An arginine on a strand of the target, a Lon-like protease from Paenibacillus pini, is the most distinctive residue of this binding site. Its long side chain ends in a flat, positively charged group that can both pair with an acid and donate hydrogen bonds. The binder is a nanobody, numbered sequentially along its chain rather than by an antibody scheme. All structures and binding effects described here come from computation, and none has been measured.

Target sequence: MFSLEILNQIVPGDLTKGYEIAGTGTIDQNGNVGQIGGIRDKIIAAHHGKIDIFFCPADINPGDMNTKDILDEAKKKGYNIRIIPVKTMQEALDFLKALPSKAA

Starting nanobody: QVQLVESGGGLVQAGGSLRLSCAASGSISGINSMGWYRQAPGKQRDFLAVIWKVGTTYYADSVKGRFTISRDNAKNTAYLQMNSLKVEDTAVYYCAAEDMIPGAEDYWGQGTQVTVSS

This is the structural model for those sequences.
């Protein structure tokens, strides 16, 4: 099982709908998204990089803190990034397929 | 324009339960998340729970274990099951929704009163 950190440009360009998209999390062979360290630093970097939509690991198991920590950080700093906690990569893709194109 | 309408509030005795509903209608392109907040007189509006379109939930510590949020995406409706209610849960309960479109303003309902008697 390989864990990958999902950042910028994993998504094909036509699925971005004109938005700046990033994310983080480990990905296993079944597409499950797992917890990472330093999630607060990742959302801070995403804010400075003017990211519109940020996918992060959902808090599934006891002790999972990525969703809690990222939401606390974004609220504390007043960030307006759309934060989408996901359990699987497919959930992130499904969100993007449903996303309306960015207005001109 | 999206409208949110809360229902299910009312008077209940301490220890009791209520189920709130929040129905979204109007020009719905997509709702990323739906959440519940409450405001007691003279206090700030407090976050309670949120559910994303993808199914992820998150709760404030003050209600974790007593309140459960759920969502019917086909109906664009969120529910808040409130168990083991306490007098301090008395407040106006508001539904809010976040549009899928980044930068869009949040949608808010008009609120429903929940009163918990001792």
């Amino acid at each position: 099982m390989f864990s990958l950190e999902i950042l910028n440009q994993i998504v094909p360009g036509d699925l971005t709908k004109g938005y700046e998209i990033a994310g983080t999390g480990t990905i296993d062979q079944n597409g499950n998204v797992g917890q990472i360290g330093g999630i607060r630093d990742k959302i801070i970097a995403a804010h400075h990089g003017k990211i519109d939509i940020f996918f992060c690991p959902a808090d599934i198991n006891p002790g999972d803190m990525n969703t809690k920590d990222i939401l606390d950080e974004a609220k504390k700093k007043g960030y307006n990034i759309r934060i989408i906690p996901v359990k699987t990569m497919q959930e992130a893709l499904d969100f993007l397929k449903a996303l309306p194109s960015k207005a001109a | 324009q999206v409208q949110l309408v809360e229902s299910g509030g009312g008077l209940v005795q301490a220890g009791g339960s209520l189920r709130l509903s929040c129905a979204a209608s109007g020009s719905i392109s997509g709702i990323n998340s739906m959440g519940w907040y409450r405001q007691a007189p003279g206090k700030q509006r407090d976050f309670l729970a949120v559910i994303w379109k993808v199914g992820t939930t998150y709760y404030a510590d003050s209600v974790k274990g007593r309140f459960t949020i759920s969502r019917d995406n086909a109906k664009n409706t969120a529910y808040l099951q409130m168990n083991s209610l306490k007098v301090e849960d008395t407040a106006v309960y508001y539904c809010a929704a976040e549009d899928m479109i980044p930068g869009a303003e949040d949608y808010w309902g008009q609120g429903t009163q929940v009163t918990v008697s001792s």

That arginine is Arg82, and the nanobody's CDR3 loop gathers around it. The binder's Glu98 forms a salt bridge with it, while the backbones of Asp99, Ile101 and Ala104 make hydrogen bonds to it. In the same loop, Met100 lies against the target's Phe95, Ala98 and Leu99.

The binder's CDR2 loop covers the neighbouring surface. Its Trp52 rests on the target's Leu71 and Pro85 and hydrogen-bonds to the backbone of Ile83, while its Val54 meets the target's Ile84 and Glu91. Each design is compared with the parent sequence, meaning the best one so far, and replaces it only by coming out ahead.

The first design changes Thr56 to Ser in CDR2 and Ile101 to Glu in CDR3, and it comes out behind in the prediction. Thr56 touches the target's Ala58 and Pro85 and hydrogen-bonds to the Pro85 backbone, whereas serine here keeps only the contact with Pro85. Glu101 gains a hydrogen bond to the target's Tyr19 but loses the backbone bond to Arg82, and the binder's Pro102 also slips off that arginine. The new bond apparently does not repay these losses, though neither substitution can be blamed alone.

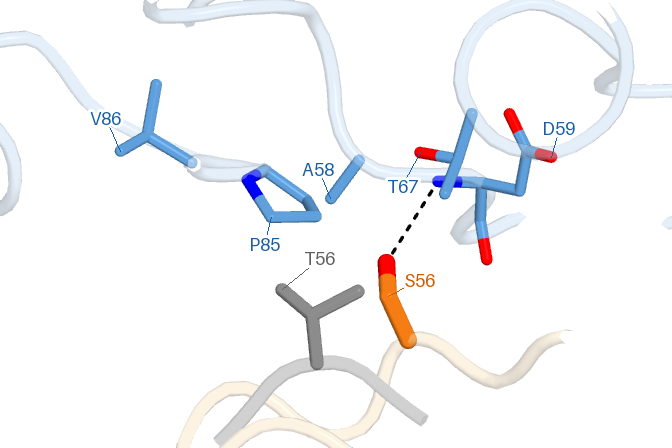
Thr56 to Ser near the target's Ala58 and Pro85, with the old side chain in gray, the new one in orange and target residues in blue. Each close-up shows one of several predicted models, with close polar atoms joined by dashes; some don't hold up in repeat predictions, and the text doesn't count them.

Changing Thr56 to Leu and, in CDR3, Ala104 to Trp puts the design far behind in the prediction. The model finds no reliable placement for the nanobody, so there are no new contacts to read. Leucine lacks threonine's hydroxyl, and tryptophan adds a large ring where the backbone approaches the target's Arg82. Either could disturb the fit.

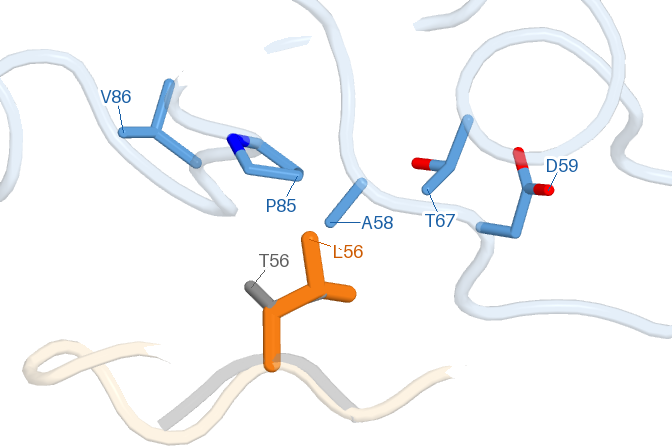
Thr56 to Leu, laid onto the parent's pose near the target's Ala58, Thr67 and Pro85.

With Tyr58 to Lys in CDR2 and Ile101 to Ala, the prediction falls far behind, and the binding pose is uncertain. The parent's tyrosine lies against Lys68 and Leu71 on a target helix, so a lysine in its place could bring like charges together. Alanine, meanwhile, removes most of a side chain from the stretch of CDR3 that holds Arg82. The design cannot separate these explanations.

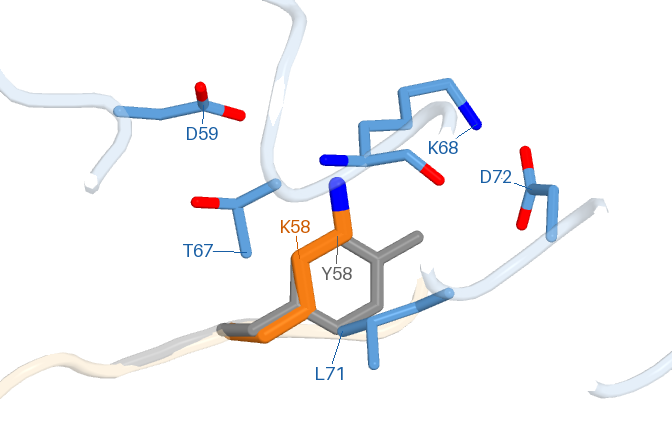
Tyr58 to Lys, laid onto the parent's pose beside the target's Lys68, Leu71 and Asp72.

Tyr58 to Phe, on its own, comes out level with the parent sequence, which stays in place. The ring still meets the target's Lys68 and Leu71 and also touches Thr67. Since phenylalanine is tyrosine without the hydroxyl, that group seems to contribute little.

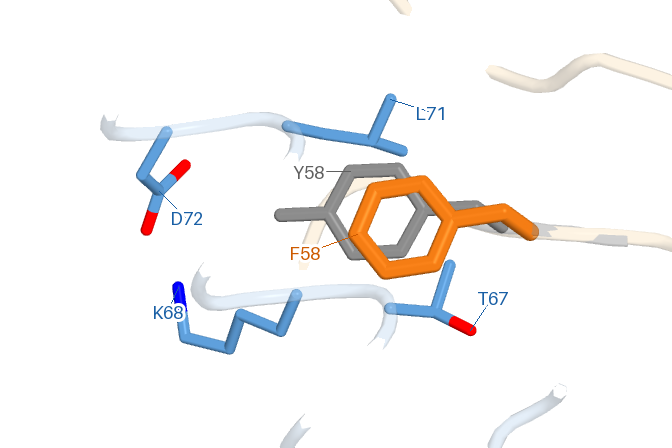
Tyr58 to Phe beside the target's Thr67, Lys68 and Leu71.

The next design combines Gly55 to His in CDR2 with Ile101 to Tyr, and it lands far behind in the prediction. No convincing complex emerges. Gly55 only grazes the target's Lys87, but glycine permits backbone angles that other residues resist, so replacing it may reshape the loop. A bulky ring at binder position 101 might equally upset the backbone bond to Arg82.

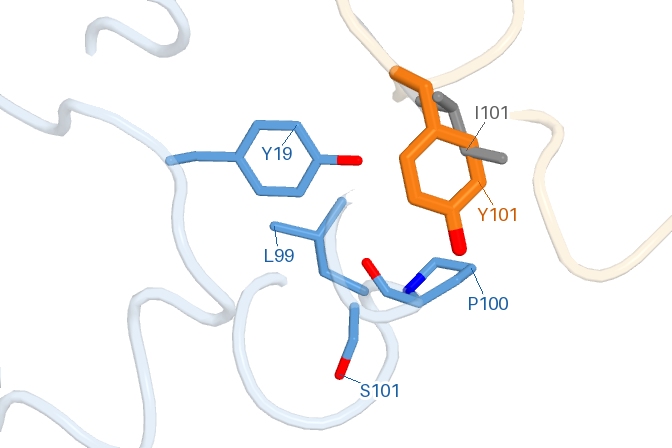
Ile101 to Tyr, laid onto the parent's pose near the target's Tyr19, Leu99 and Pro100.

Ala104 to Lys comes out ahead in the prediction and is carried forward as the new parent sequence. Both residues make the same backbone hydrogen bond to the target's Arg82, and the lysine side chain gains no contact, so the contacts do not explain the improvement. In this new parent, the binder's Tyr58 also touches the target's Thr67, and Thr56 keeps its hold on Pro85.

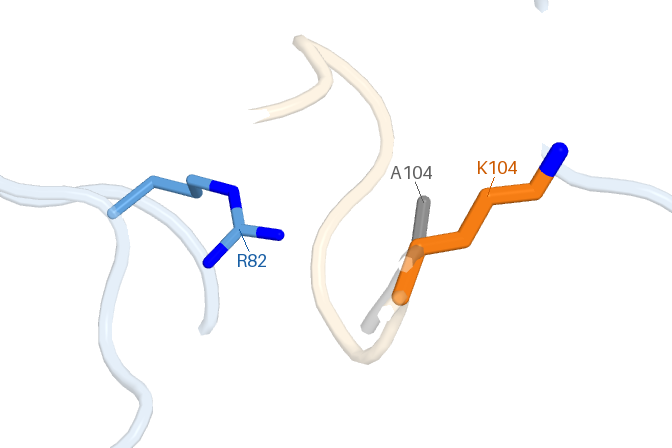
Ala104 to Lys beside the target's Arg82.

Thr56 to Met, paired with Glu98 to Tyr in CDR3, comes out far behind in the prediction. The nanobody has no dependable pose. Tyrosine cannot reproduce the glutamate's salt bridge with the target's Arg82, and methionine puts a long side chain without a hydroxyl next to Pro85. Both are plausible costs, but their shares are unknown.

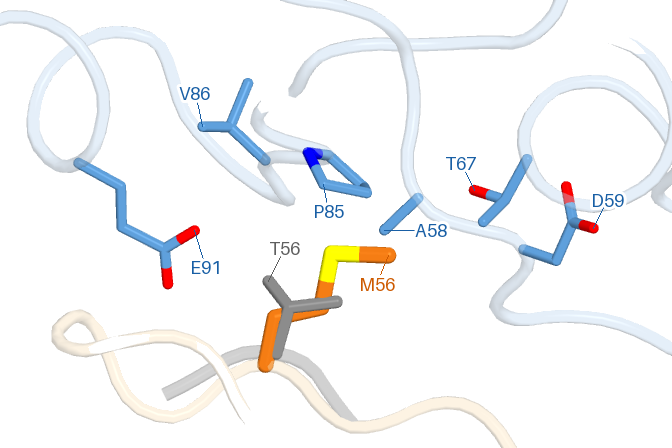
Thr56 to Met, laid onto the parent's pose near the target's Ala58, Pro85 and Val86.

In CDR1, Ser29 to Asn and Asn32 to Gln leave the prediction about even, and the parent sequence is kept. Binder position 29 has no lasting contact in either form. Asn32 only brushes the target, whereas the longer glutamine settles against its Ile84 and Phe95.

Contacts also shift in CDR2. Trp52 reaches the target's Thr67, Val54 makes a backbone hydrogen bond to Lys87, and Tyr58 bonds to Asp72. In exchange, Val54 leaves Ile84, Tyr58 leaves Thr67, and Thr56 loses its bond to Pro85. The gains and losses appear to cancel.

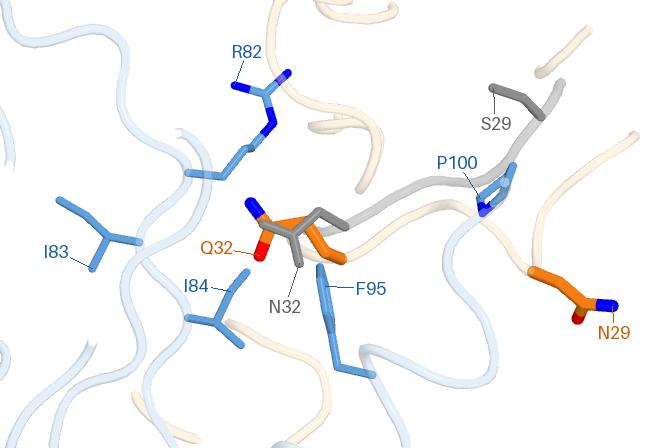
Asn32 to Gln and Ser29 to Asn, shown with the target's Arg82, Ile84 and Phe95.

Tyr58 to Leu ties with the parent sequence in the prediction and is not adopted. Where the ring lies against the target's Thr67, Lys68 and Leu71, leucine makes only glancing contact with Thr67 and Leu71. Close aromatic packing on this helix therefore seems to be optional.

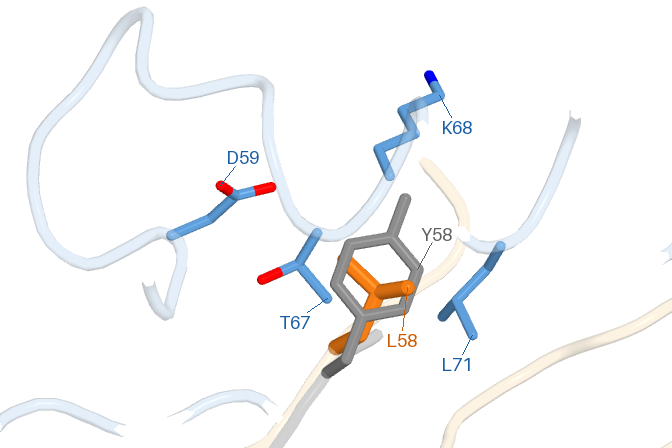
Tyr58 to Leu beside the target's Thr67, Lys68 and Leu71.

A design with Asn32 to Phe and Ile101 to Tyr finishes far behind in the prediction, and the model cannot place it with confidence. Phenylalanine may be too bulky for the spot where asparagine skims the target's Arg82, Ile83, Ile84 and Phe95. Tyr101 has now fared badly with two different partner substitutions, which casts suspicion on it without isolating its effect.

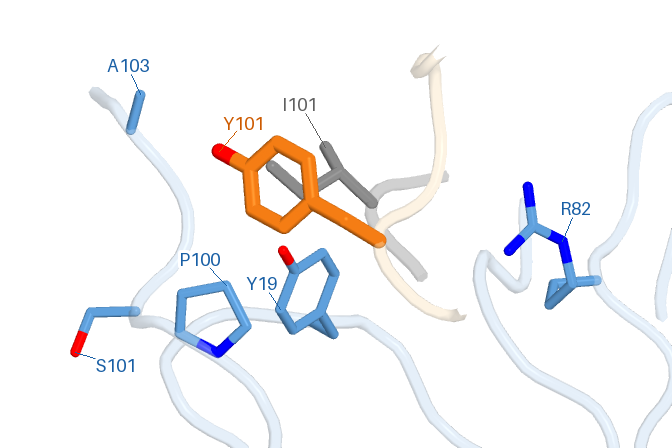
Ile101 to Tyr near the target's Tyr19, Arg82 and Pro100.

Pro102 to Gln, a single substitution in CDR3, drops the design far behind in the prediction. The proline nestles among the target's Tyr19, Asp52, Ile53 and Arg82, while the glutamine version has no well-defined pose. Proline offers a compact nonpolar ring and restricts the backbone, so a flexible, polar replacement probably sacrifices both the local fit and the shape of the loop.

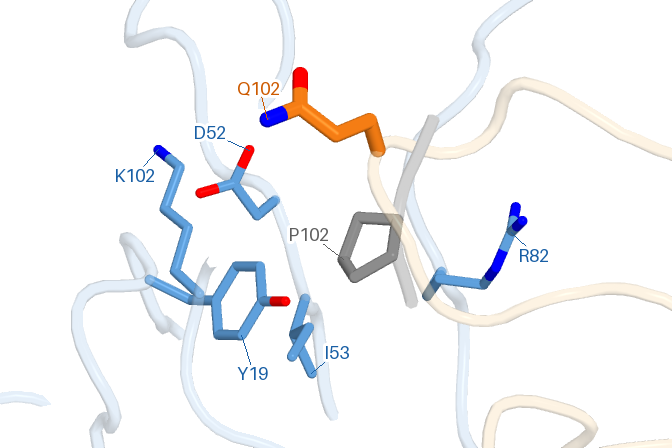
Pro102 to Gln, laid onto the parent's pose among the target's Tyr19, Asp52, Ile53 and Arg82.

One position earlier, Ile101 to Pro also comes out far behind in the prediction, with no trustworthy arrangement of the complex. Isoleucine meets the target through its backbone bond to Arg82. Proline has no amide hydrogen and allows few backbone angles, so it may be unable to adopt the geometry this part of the loop needs.

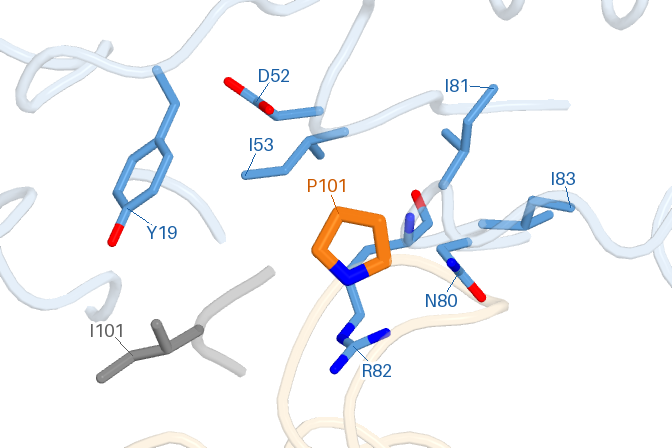
Ile101 to Pro, laid onto the parent's pose near the target's Asn80, Arg82 and Ile83.

For Ile101 to Met, the prediction puts the design behind the parent sequence. Methionine keeps the backbone bond to Arg82 and adds contact with the target's Tyr19 and Pro100, so the contacts do not account for the setback. One possibility is that isoleucine, branched close to the backbone, steadies CDR3 in a way that the other residues tried here do not.

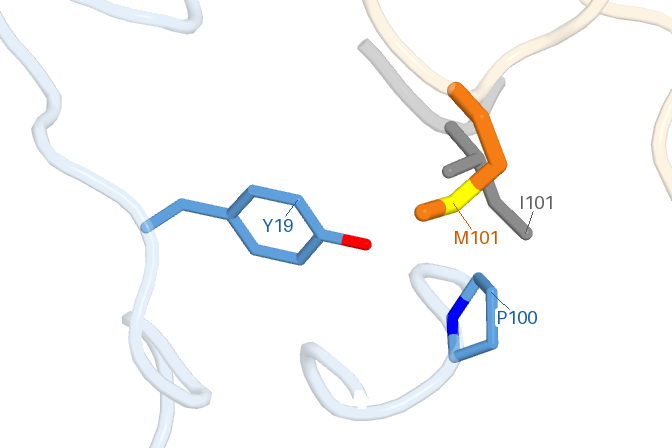
Ile101 to Met beside the target's Tyr19 and Pro100.

Thr56 to Arg together with Ile101 to Leu ends up far behind in the prediction, and the pose is unresolved. Arginine brings length and charge to the place where a small residue bonds to the target's Pro85. Leucine matches isoleucine in size but branches farther out, which might alter the loop at Arg82. Either or both may be responsible.

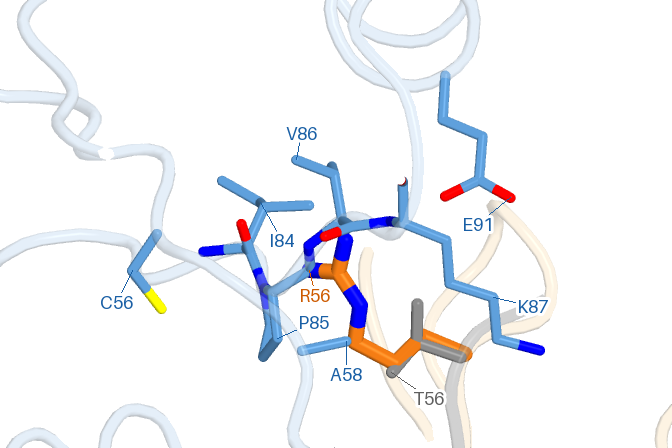
Thr56 to Arg, laid onto the parent's pose near the target's Ala58, Pro85 and Glu91.

Ser33 to Ala in CDR1, with Lys104 back to Ala, comes out far behind in the prediction. Binder position 33 makes no steady contact either way, but position 104 loses its backbone bond to the target's Arg82. In CDR2, Val54 leaves Ile84, Thr56 loses its bond to Pro85, and Tyr58 trades Thr67 for a hydrogen bond to Asp72. The binder's Lys64 also comes near the target's Lys68, a pairing of like charges.

The reversal gives up an earlier gain, yet Ala104 does bond to Arg82 in the starting nanobody. This hints that Ser33 may support the binding loops indirectly.

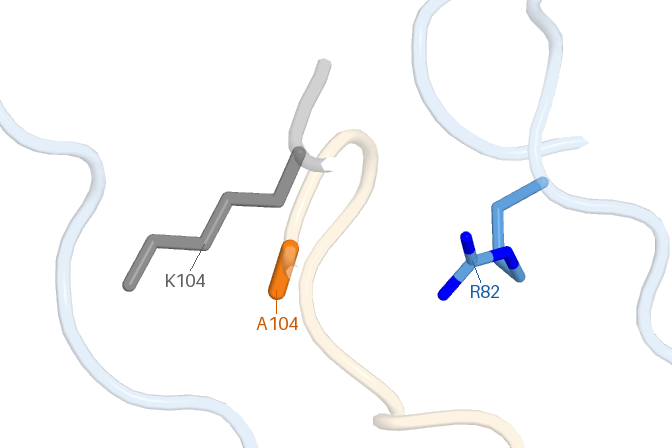
Lys104 to Ala beside the target's Arg82.

Combining Thr56 to Ser with Tyr58 to His moves the design ahead in the prediction, and both substitutions enter the parent sequence. Serine keeps the contact with the target's Pro85 and the hydrogen bond to its backbone, while histidine covers Thr67, Lys68 and Leu71 as tyrosine does. These unchanged contacts do not explain the gain, and neither substitution can take the credit alone. Ser56 lacks that bond in the first design, so its behaviour seems to depend on the surrounding sequence.

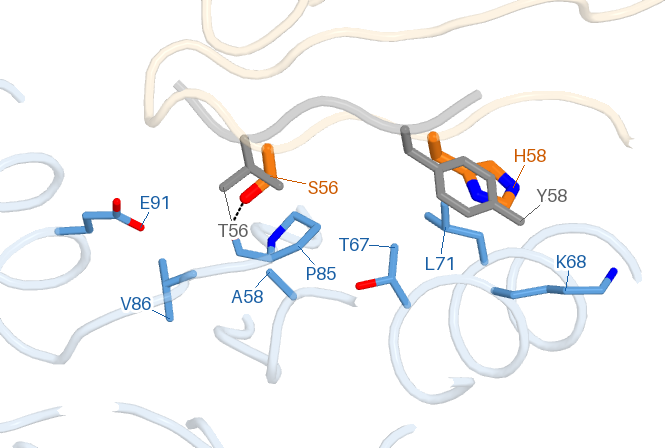
Thr56 to Ser and Tyr58 to His near the target's Thr67, Lys68, Leu71 and Pro85.

Lys53 to Phe, in CDR2, comes out ahead in the prediction and is kept. The lysine scarcely reaches the target's Ala98, whereas phenylalanine lies against both Phe95 and Ala98. The binder's Met100, already on that patch, gains contact with the target's Pro100. Replacing a charged side chain with an aromatic ring probably helps by burying more of this hydrophobic helix face.

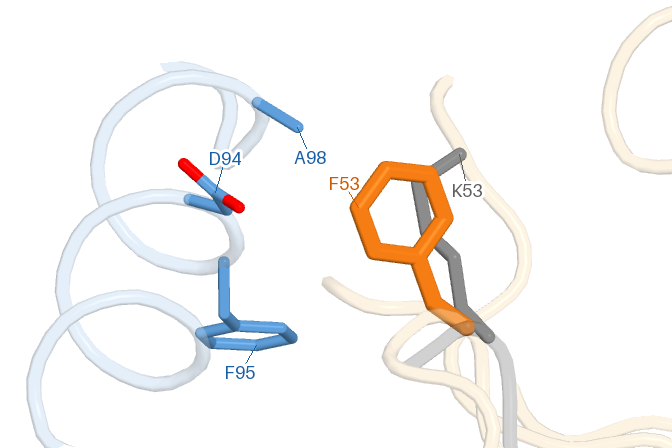
Lys53 to Phe beside the target's Asp94, Phe95 and Ala98.

This last design is the best overall, carrying Lys53 to Phe, Thr56 to Ser, Tyr58 to His and Ala104 to Lys. It comes out far ahead of the starting nanobody in the prediction, and its interface is modelled with confidence.

Final nanobody: QVQLVESGGGLVQAGGSLRLSCAASGSISGINSMGWYRQAPGKQRDFLAVIWFVGSTHYADSVKGRFTISRDNAKNTAYLQMNSLKVEDTAVYYCAAEDMIPGKEDYWGQGTQVTVSS

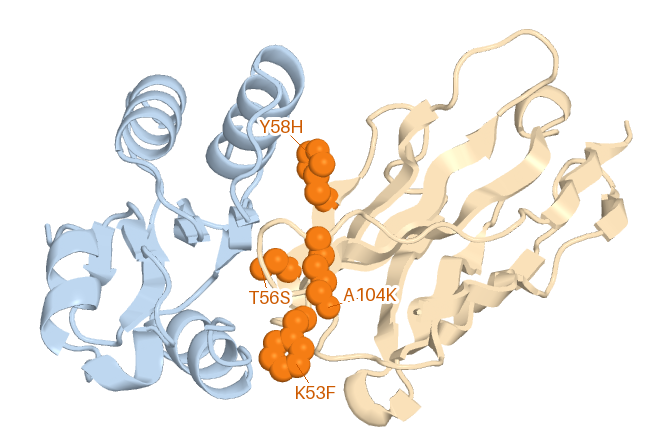
The whole final complex, with the target in pale blue, the binder in pale orange and the side chains that differ from the start as orange spheres.

Against this target, the predictions favor a CDR3 that holds Arg82 through an acid at position 98 and the backbone at positions 99, 101 and 104. They favor keeping the branched Ile101 and the rigid Pro102, and they prefer lysine to alanine at 104 for reasons the contacts leave open. The target's hydrophobic patch around Phe95 and Ala98 is best served by nonpolar side chains, here Phe53 and Met100.

Along the target's strand, the favored designs retain Trp52 and Val54, which are never varied, and a small hydroxyl-bearing residue at binder position 56 bonded to the backbone of Pro85. Binder position 58 is more forgiving, accepting tyrosine, phenylalanine or leucine, and histidine alongside Ser56.

The predictions argue most directly against replacing Ile101 or Pro102. With less certainty, because these substitutions occur only in pairs, they discourage large side chains at binder position 56, lysine at 58, bulky rings at 32, 55 and 104, and the loss of Glu98 or Ser33.